The target is Class A sortase.

Target sequence: MSPFIKESIIINLNKNKNFDLTAEQAEQNNAQKASFDFEAIQPPSILETIKASLDRESKAVIGRITISSVNLKLPILKGTTNQNLLYGATTMRPDQKMGEGNYPLAGHHMKRESLLFGPLLNIEKGDTVKITDFKKDYIYAVTSKQFISEMDTDVIQETKKKEITLITCDKAVRTEGRLAVKGKLIHVAVHR

Starting minibinder sequence: SIEDRLLEAVKEEYRRAYRRLKASLDPGSEEDLERLNNFFLVLLLEVGAAEAELRARAARRAAQ

Predicted complex (target, then binder):
Amino acid sequence: MSPFIKESIIINLNKNKNFDLTAEQAEQNNAQKASFDFEAIQPPSILETIKASLDRESKAVIGRITISSVNLKLPILKGTTNQNLLYGATTMRPDQKMGEGNYPLAGHHMKRESLLFGPLLNIEKGDTVKITDFKKDYIYAVTSKQFISEMDTDVIQETKKKEITLITCDKAVRTEGRLAVKGKLIHVAVHR
Amino acid sequence: SIEDRLLEAVKEEYRRAYRRLKASLDPGSEEDLERLNNFFLVLLLEVGAAEAELRARAARRAAQ
């Protein structure tokens, strides 16, 4: 099956999914226990992509991430699973909280660079990353963009700094490793 | 603390496993590179889960 066809289906999923929840619904979703036991991370199959397009509700959506400089707008889902990675950005630690400490998110980098976390390749220091739990907006400024290796096991570790960490779960370039983007919290506002 | 030592041991076991996998791969194989990429994400997730559990244990012990 053509990679172009699979990418087209993913584009439709992102356009047709309701990324806007009430704050109450996102809070309820976030209170649910999520799976962080992950047997294998794989690129989405055509069948999984079709199944996701037929799913009219996502019980794991807890927020939204927007990075206007690179045209990225995705739901945030609780728990990193093959299913959740089809929809957007996924949390990586069970104890992470928006606006407190390190907030790591994982996402796929597909061959079509406009999908999911692909646009992070074009992000620059100082760009604004906004996340929301639909009650508040948490606005971060990008402080670093680096490729990481197995020696960087602390990249998602909780910290006293108020930061966001965005990690591609697919290798974008064979020899350089995975991309990690960090930002520092600069502003918190009421969500409109 | 014992929790800190356990966490470092977990990290090192996963790093060792990653290096063994990487050394066994054909760098020209897309399938092998995908396996390596998948293992790296598993490494991060498992270390994150272990950290959360060990921090909770340390907090309970300190409250006694």

Every structure and binding effect described here is predicted by computation, not measured.

## Design 1: L45S

L45S, in the binder's second helix, is predicted to bind better than the start and becomes the reference, on which subsequent designs build. Leucine lies against target F38, T80 and M92. Serine gives up F38, keeps the others and hydrogen-bonds to the M92 backbone, suggesting that this spot suits a small polar group. Contacts on the first helix also adjust, with binder Y14 now bonding to the backbone of target E150.

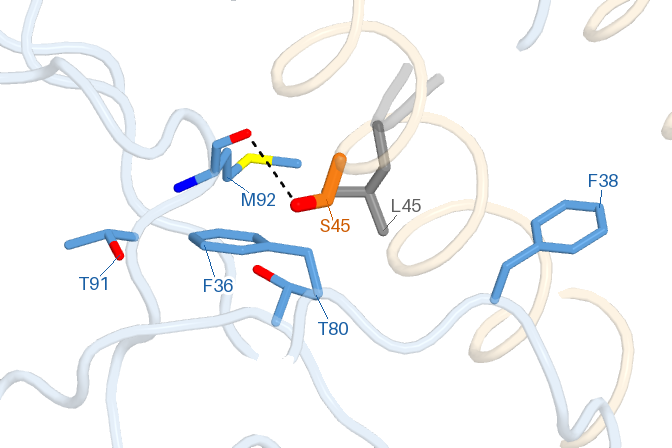
L45S near target F38, T80 and M92, with the old side chain gray, the new one orange and target residues blue. Only one of the repeated predictions is pictured each time, with dashes for its possible hydrogen bonds; the text goes by what most predictions agree on, which may be fewer bonds.

## Design 2: K11S

With K11S, in the first helix, predicted binding is greatly reduced. In the reference, the lysine rests against target T153 and forms a salt bridge with D154. The variant cannot be placed reliably on the target, but serine presumably lacks both the reach and the charge for that pairing. K11 stays.

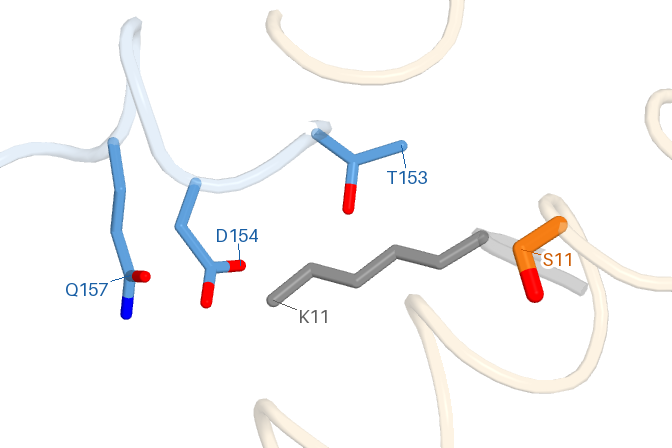
K11S overlaid on the reference pose, beside target T153, D154 and Q157.

## Design 3: K11L

K11L also underperforms badly in silico and is dropped. Its position on the target is again uncertain. Leucine offers more nonpolar surface than serine but no charge, so the two results together point to the salt bridge with target D154 as lysine's likely contribution.

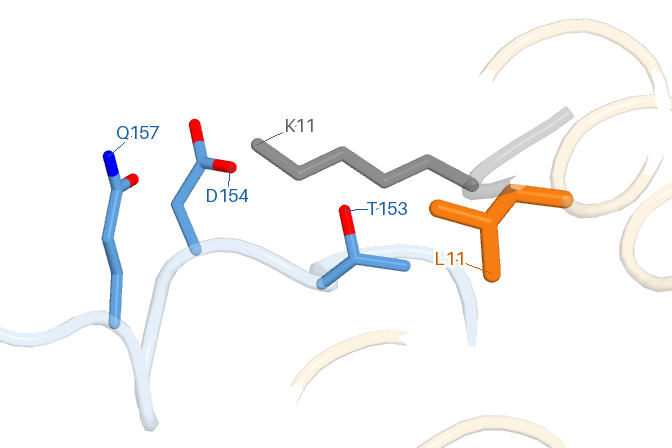
K11L overlaid on the reference pose, beside target T153, D154 and Q157.

## Design 4: L36F/L44E

The modelled interaction gets much weaker with L36F/L44E, and neither second-helix mutation is kept. In the reference, binder L36 only grazes target R178, while L44 sits among target M92, T153 and I156. Burying a carboxylate in that largely nonpolar patch would plausibly be costly. However, the variant yields no dependable structure, and an effect of L36F cannot be excluded.

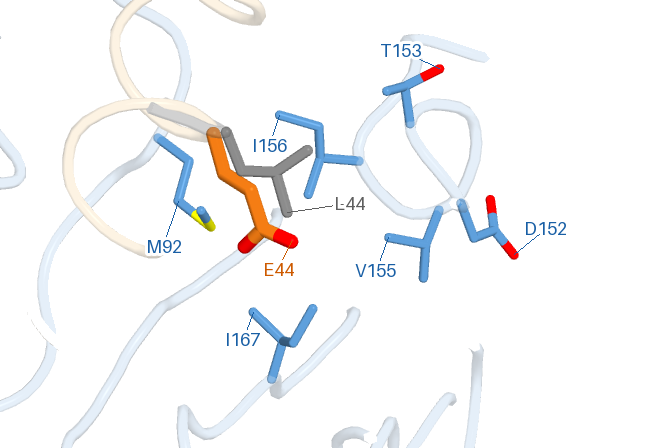
L44E superimposed on the reference pose, among target M92, T153, I156 and I167.

## Design 5: Y18H/R35F

Y18H/R35F alters both helices and is predicted to bind far worse, so the reference stands. Binder Y18 hydrogen-bonds to target E150 and R178 and leans on M151, whereas binder R35 simply touches target P43. The shorter histidine may be unable to span the tyrosine's partners, though the variant's placement is uncertain and neither mutation is tested alone.

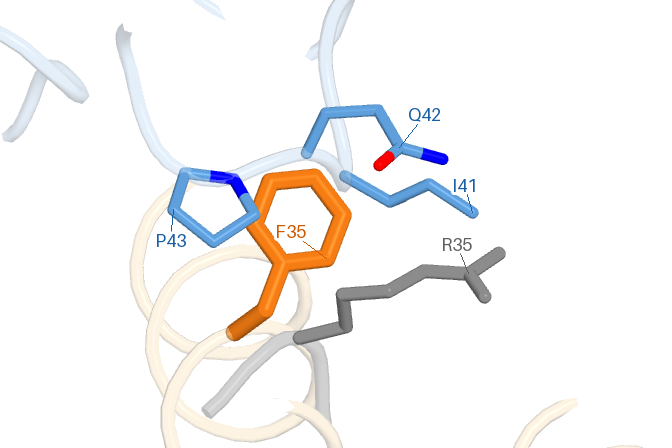
R35F superimposed on the reference pose, near target I41, Q42 and P43.

## Design 6: N37W

N37W, in the second helix, reduces predicted binding and is set aside. Asparagine touches target C169 and hydrogen-bonds to R178. Tryptophan bonds to target H108 instead and lies against T168, C169 and R178, while binder Y18 loses its bond to target E150. The added bulk apparently does not repay the disruption of this polar network.

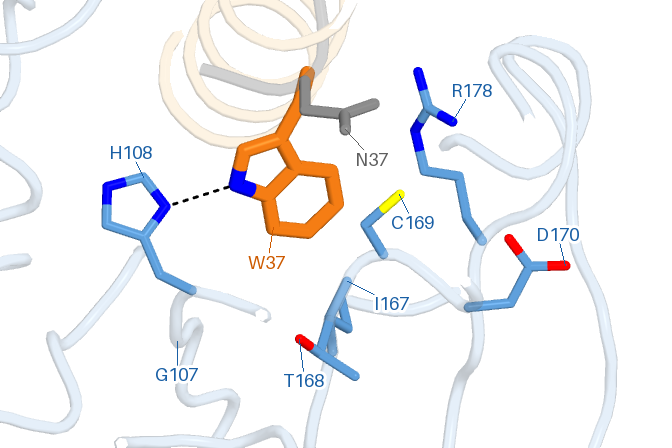
N37W among target H108, T168, C169 and R178.

## Design 7: E34D

Predicted binding is essentially unchanged by E34D, early in the second helix. Glutamate only brushes target P3, K6 and P43, and aspartate settles against P43. Shortening a loosely engaged acid seems to matter little, and the reference keeps E34.

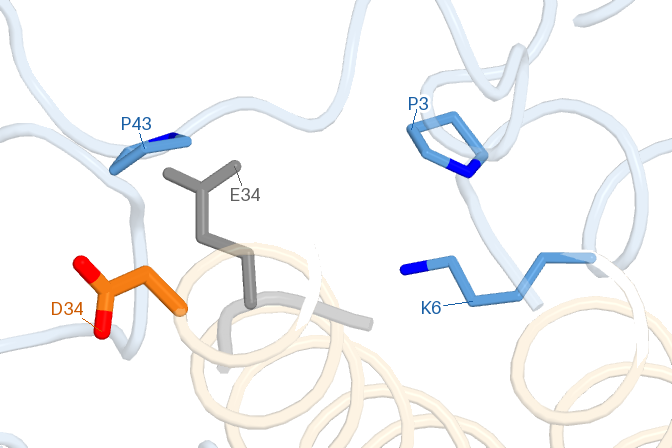
E34D beside target P3, K6 and P43.

## Design 8: E34Y

E34Y outperforms the reference in silico. Where glutamate makes only glancing contacts, tyrosine fits against target K6, H108 and M110. A broad aromatic ring can cover histidine, methionine and the hydrocarbon part of lysine, which probably explains its advantage over either acid. The reference now carries E34Y/L45S.

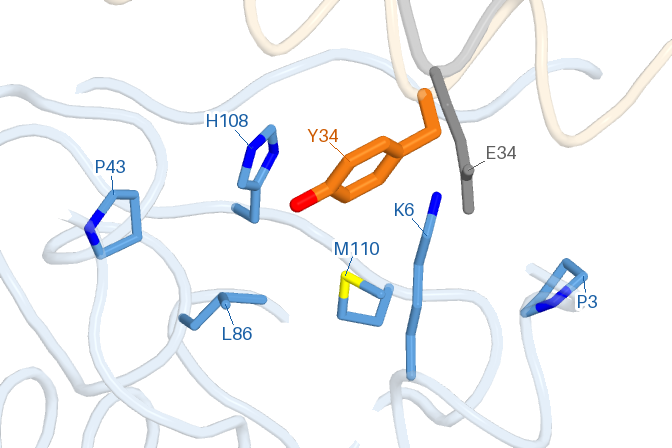
E34Y with target K6, P43, H108 and M110.

## Design 9: F40Y/L43G

The modelled interaction gets stronger with F40Y/L43G, and both second-helix mutations join the reference. Tyrosine meets the same target residues as phenylalanine, namely E150, I167 and R178, and binder position 43 has no consistent contact before or after. The binder shifts, bringing its N38 against target N82 in place of H108, and its V42 against target T81. These contacts do not clearly explain the gain, and neither mutation can take sole credit.

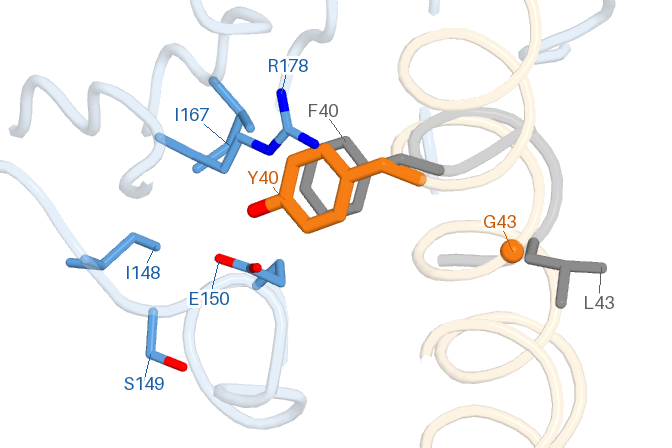
F40Y/L43G with target I148, E150, I167 and R178.

## Design 10: K22Y

K22Y, in the first helix, performs about as well as the reference in silico and is not adopted. A salt bridge with target E176 gives way to contact between the tyrosine and target R174. The two interactions may be of similar worth.

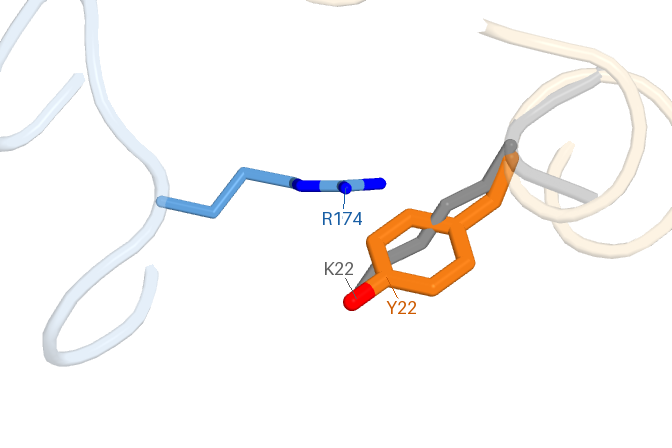
K22Y beside target R174, with the earlier binder overlaid on the new pose.

## Design 11: E46R

Predicted binding is improved by E46R, in the second helix. Glutamate has no lasting partner, but arginine lies along target D37 and F38 and hydrogen-bonds to the D37 backbone. Its length and positive charge plausibly suit this acidic loop. The binder also shifts, so that its N38 returns to target H108 and its F39 meets target I41. E46R is carried forward.

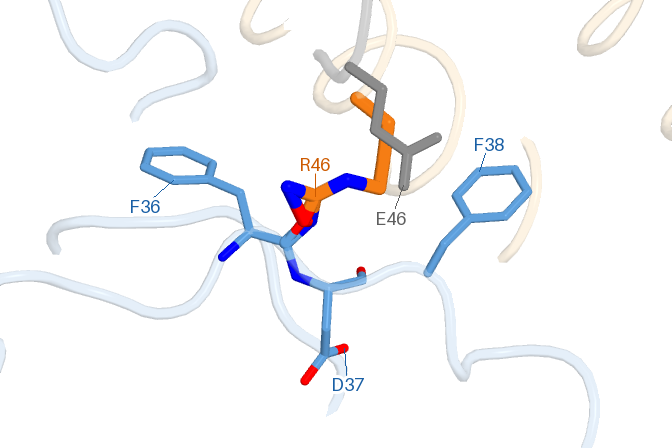
E46R alongside target F36, D37 and F38.

## Design 12: K11Y/L41I

K11Y/L41I is predicted to bind far worse and is discarded. Tyrosine keeps the contact with target T153 and bonds to Q157, but loses the D154 salt bridge. At binder position 41, isoleucine retains target L85 and A106 and trades H108 for M92, I167 and C169. Binder N38, S45 and E51 also lose hydrogen bonds. The earlier K11 variants make the missing charge a likely cause, although L41I may contribute.

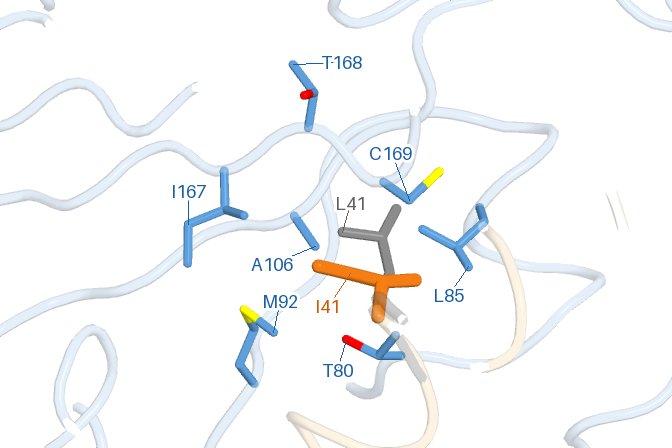
L41I among target L85, M92, A106, I167 and C169.

## Design 13: N37L/E51L

The second-helix pair N37L/E51L underperforms in silico, leaving the reference as it is. Binder L37 touches target H108 and C169, and L51 touches target Q157, but leucine side chains cannot supply the former hydrogen bonds to R178 and Q157. Binder S45 loses its bond to target M92 as well, and new contacts elsewhere do not appear to compensate. As with N37W, losing the R178 bond may matter, though here it is not isolated.

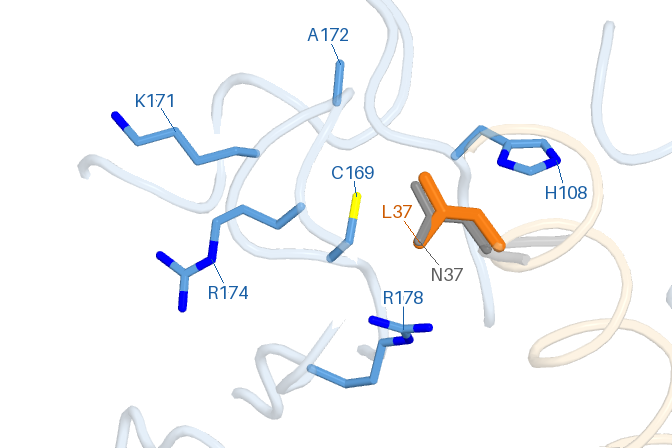
N37L near target H108, C169 and R178.

## Design 14: R35Y

R35Y leaves the modelled interaction about as strong as before and is not retained. In the current reference this second-helix arginine has no steady partner, while tyrosine reaches target Q42 and P43. Added contact alone does not guarantee a better prediction.

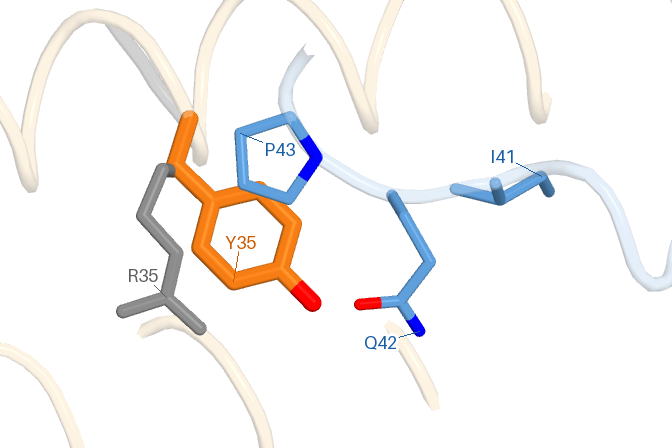
R35Y next to target I41, Q42 and P43.

## Design 15: E51D

With E51D, predicted binding holds roughly level, so E51 stays. The shorter acid loses the hydrogen bond to target Q157 and scarcely reaches that residue, while binder A49 gains contact with target F36. The bond therefore looks dispensable, which casts more suspicion on N37L in design 13.

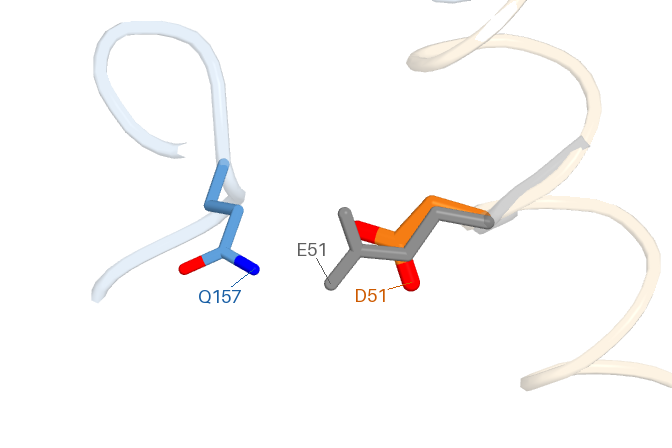
E51D beside target Q157.

## Design 16: N38H

N38H, in the second helix, makes no appreciable difference in silico and is left out. Histidine preserves asparagine's hydrogen bonds to target N82 and H108, adds a bond to the Q42 backbone and touches P43. Losses elsewhere may offset this, as binder L41 leaves target L85 and binder E51 no longer bonds to target Q157.

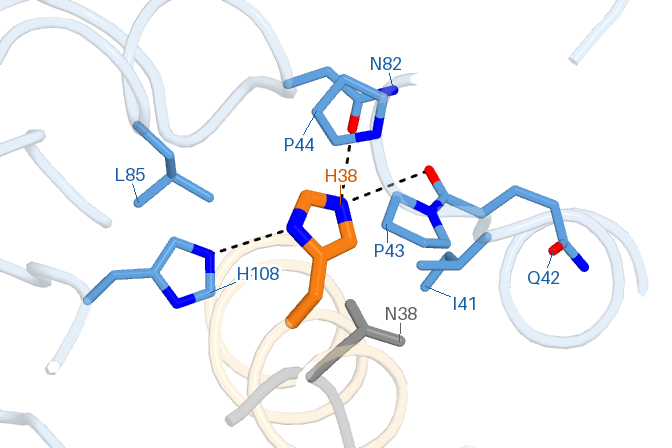
N38H among target Q42, P43, N82 and H108.

## Design 17: V42S/E51Y

V42S/E51Y is predicted to bind about as well as the reference, and neither mutation is kept. Binder position 42 only skims the target with either side chain. Binder Y51 exchanges the hydrogen bond to target Q157 for a bond to the E158 backbone and spreads over R93, Q157 and E158. Meanwhile binder N38 loses its bond to target N82, and binder F39 leaves target I41, so gains and losses may cancel.

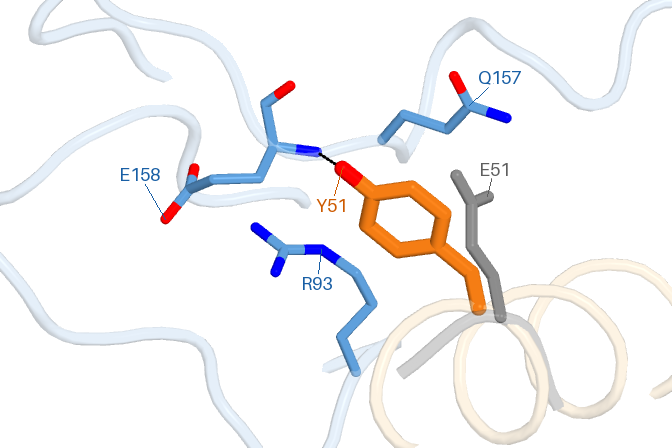
E51Y against target R93, Q157 and E158.

## What the predictions favor

The best design of the series is design 11, which carries E34Y/F40Y/L43G/L45S/E46R. It is predicted to bind far better than the start, and its interface is modelled with confidence.

Final sequence: SIEDRLLEAVKEEYRRAYRRLKASLDPGSEEDLYRLNNFYLVGLSRVGAAEAELRARAARRAAQ

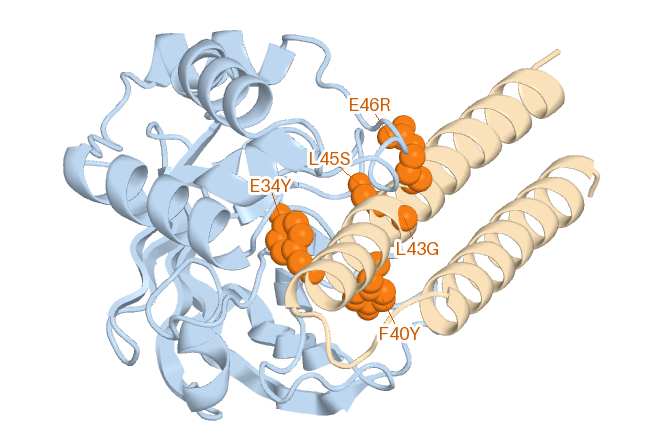
The final complex, with the target pale blue, the binder pale orange and the side chains of E34Y/F40Y/L43G/L45S/E46R as orange spheres.

On the binder's first helix, the predictions favor lysine at position 11, paired with target D154; every design that replaces it fares far worse. Binder Y14 and R15 hydrogen-bond to the same target loop, and Y18 links target E150 and R178.

On the second helix, they favor an aromatic ring at 34 against target H108 and M110, a compact hydrogen-bonding residue at 37 for target R178, a small polar one at 45 for the target's M92 backbone, and arginine at 46 beside target D37. Binder Y40, L41 and L44 supply nonpolar contact between these sites, although their individual contributions are not isolated, and Y40 is favored only as tested, together with G43. Binder positions 22, 35, 38, 42 and 51 accept some substitutions without a predicted gain.

The changes to avoid are removing the positive charge at 11 and placing a large or nonpolar side chain at 37. On the weaker evidence of paired mutations, the predictions also argue against shortening Y18 or putting an acid at 44.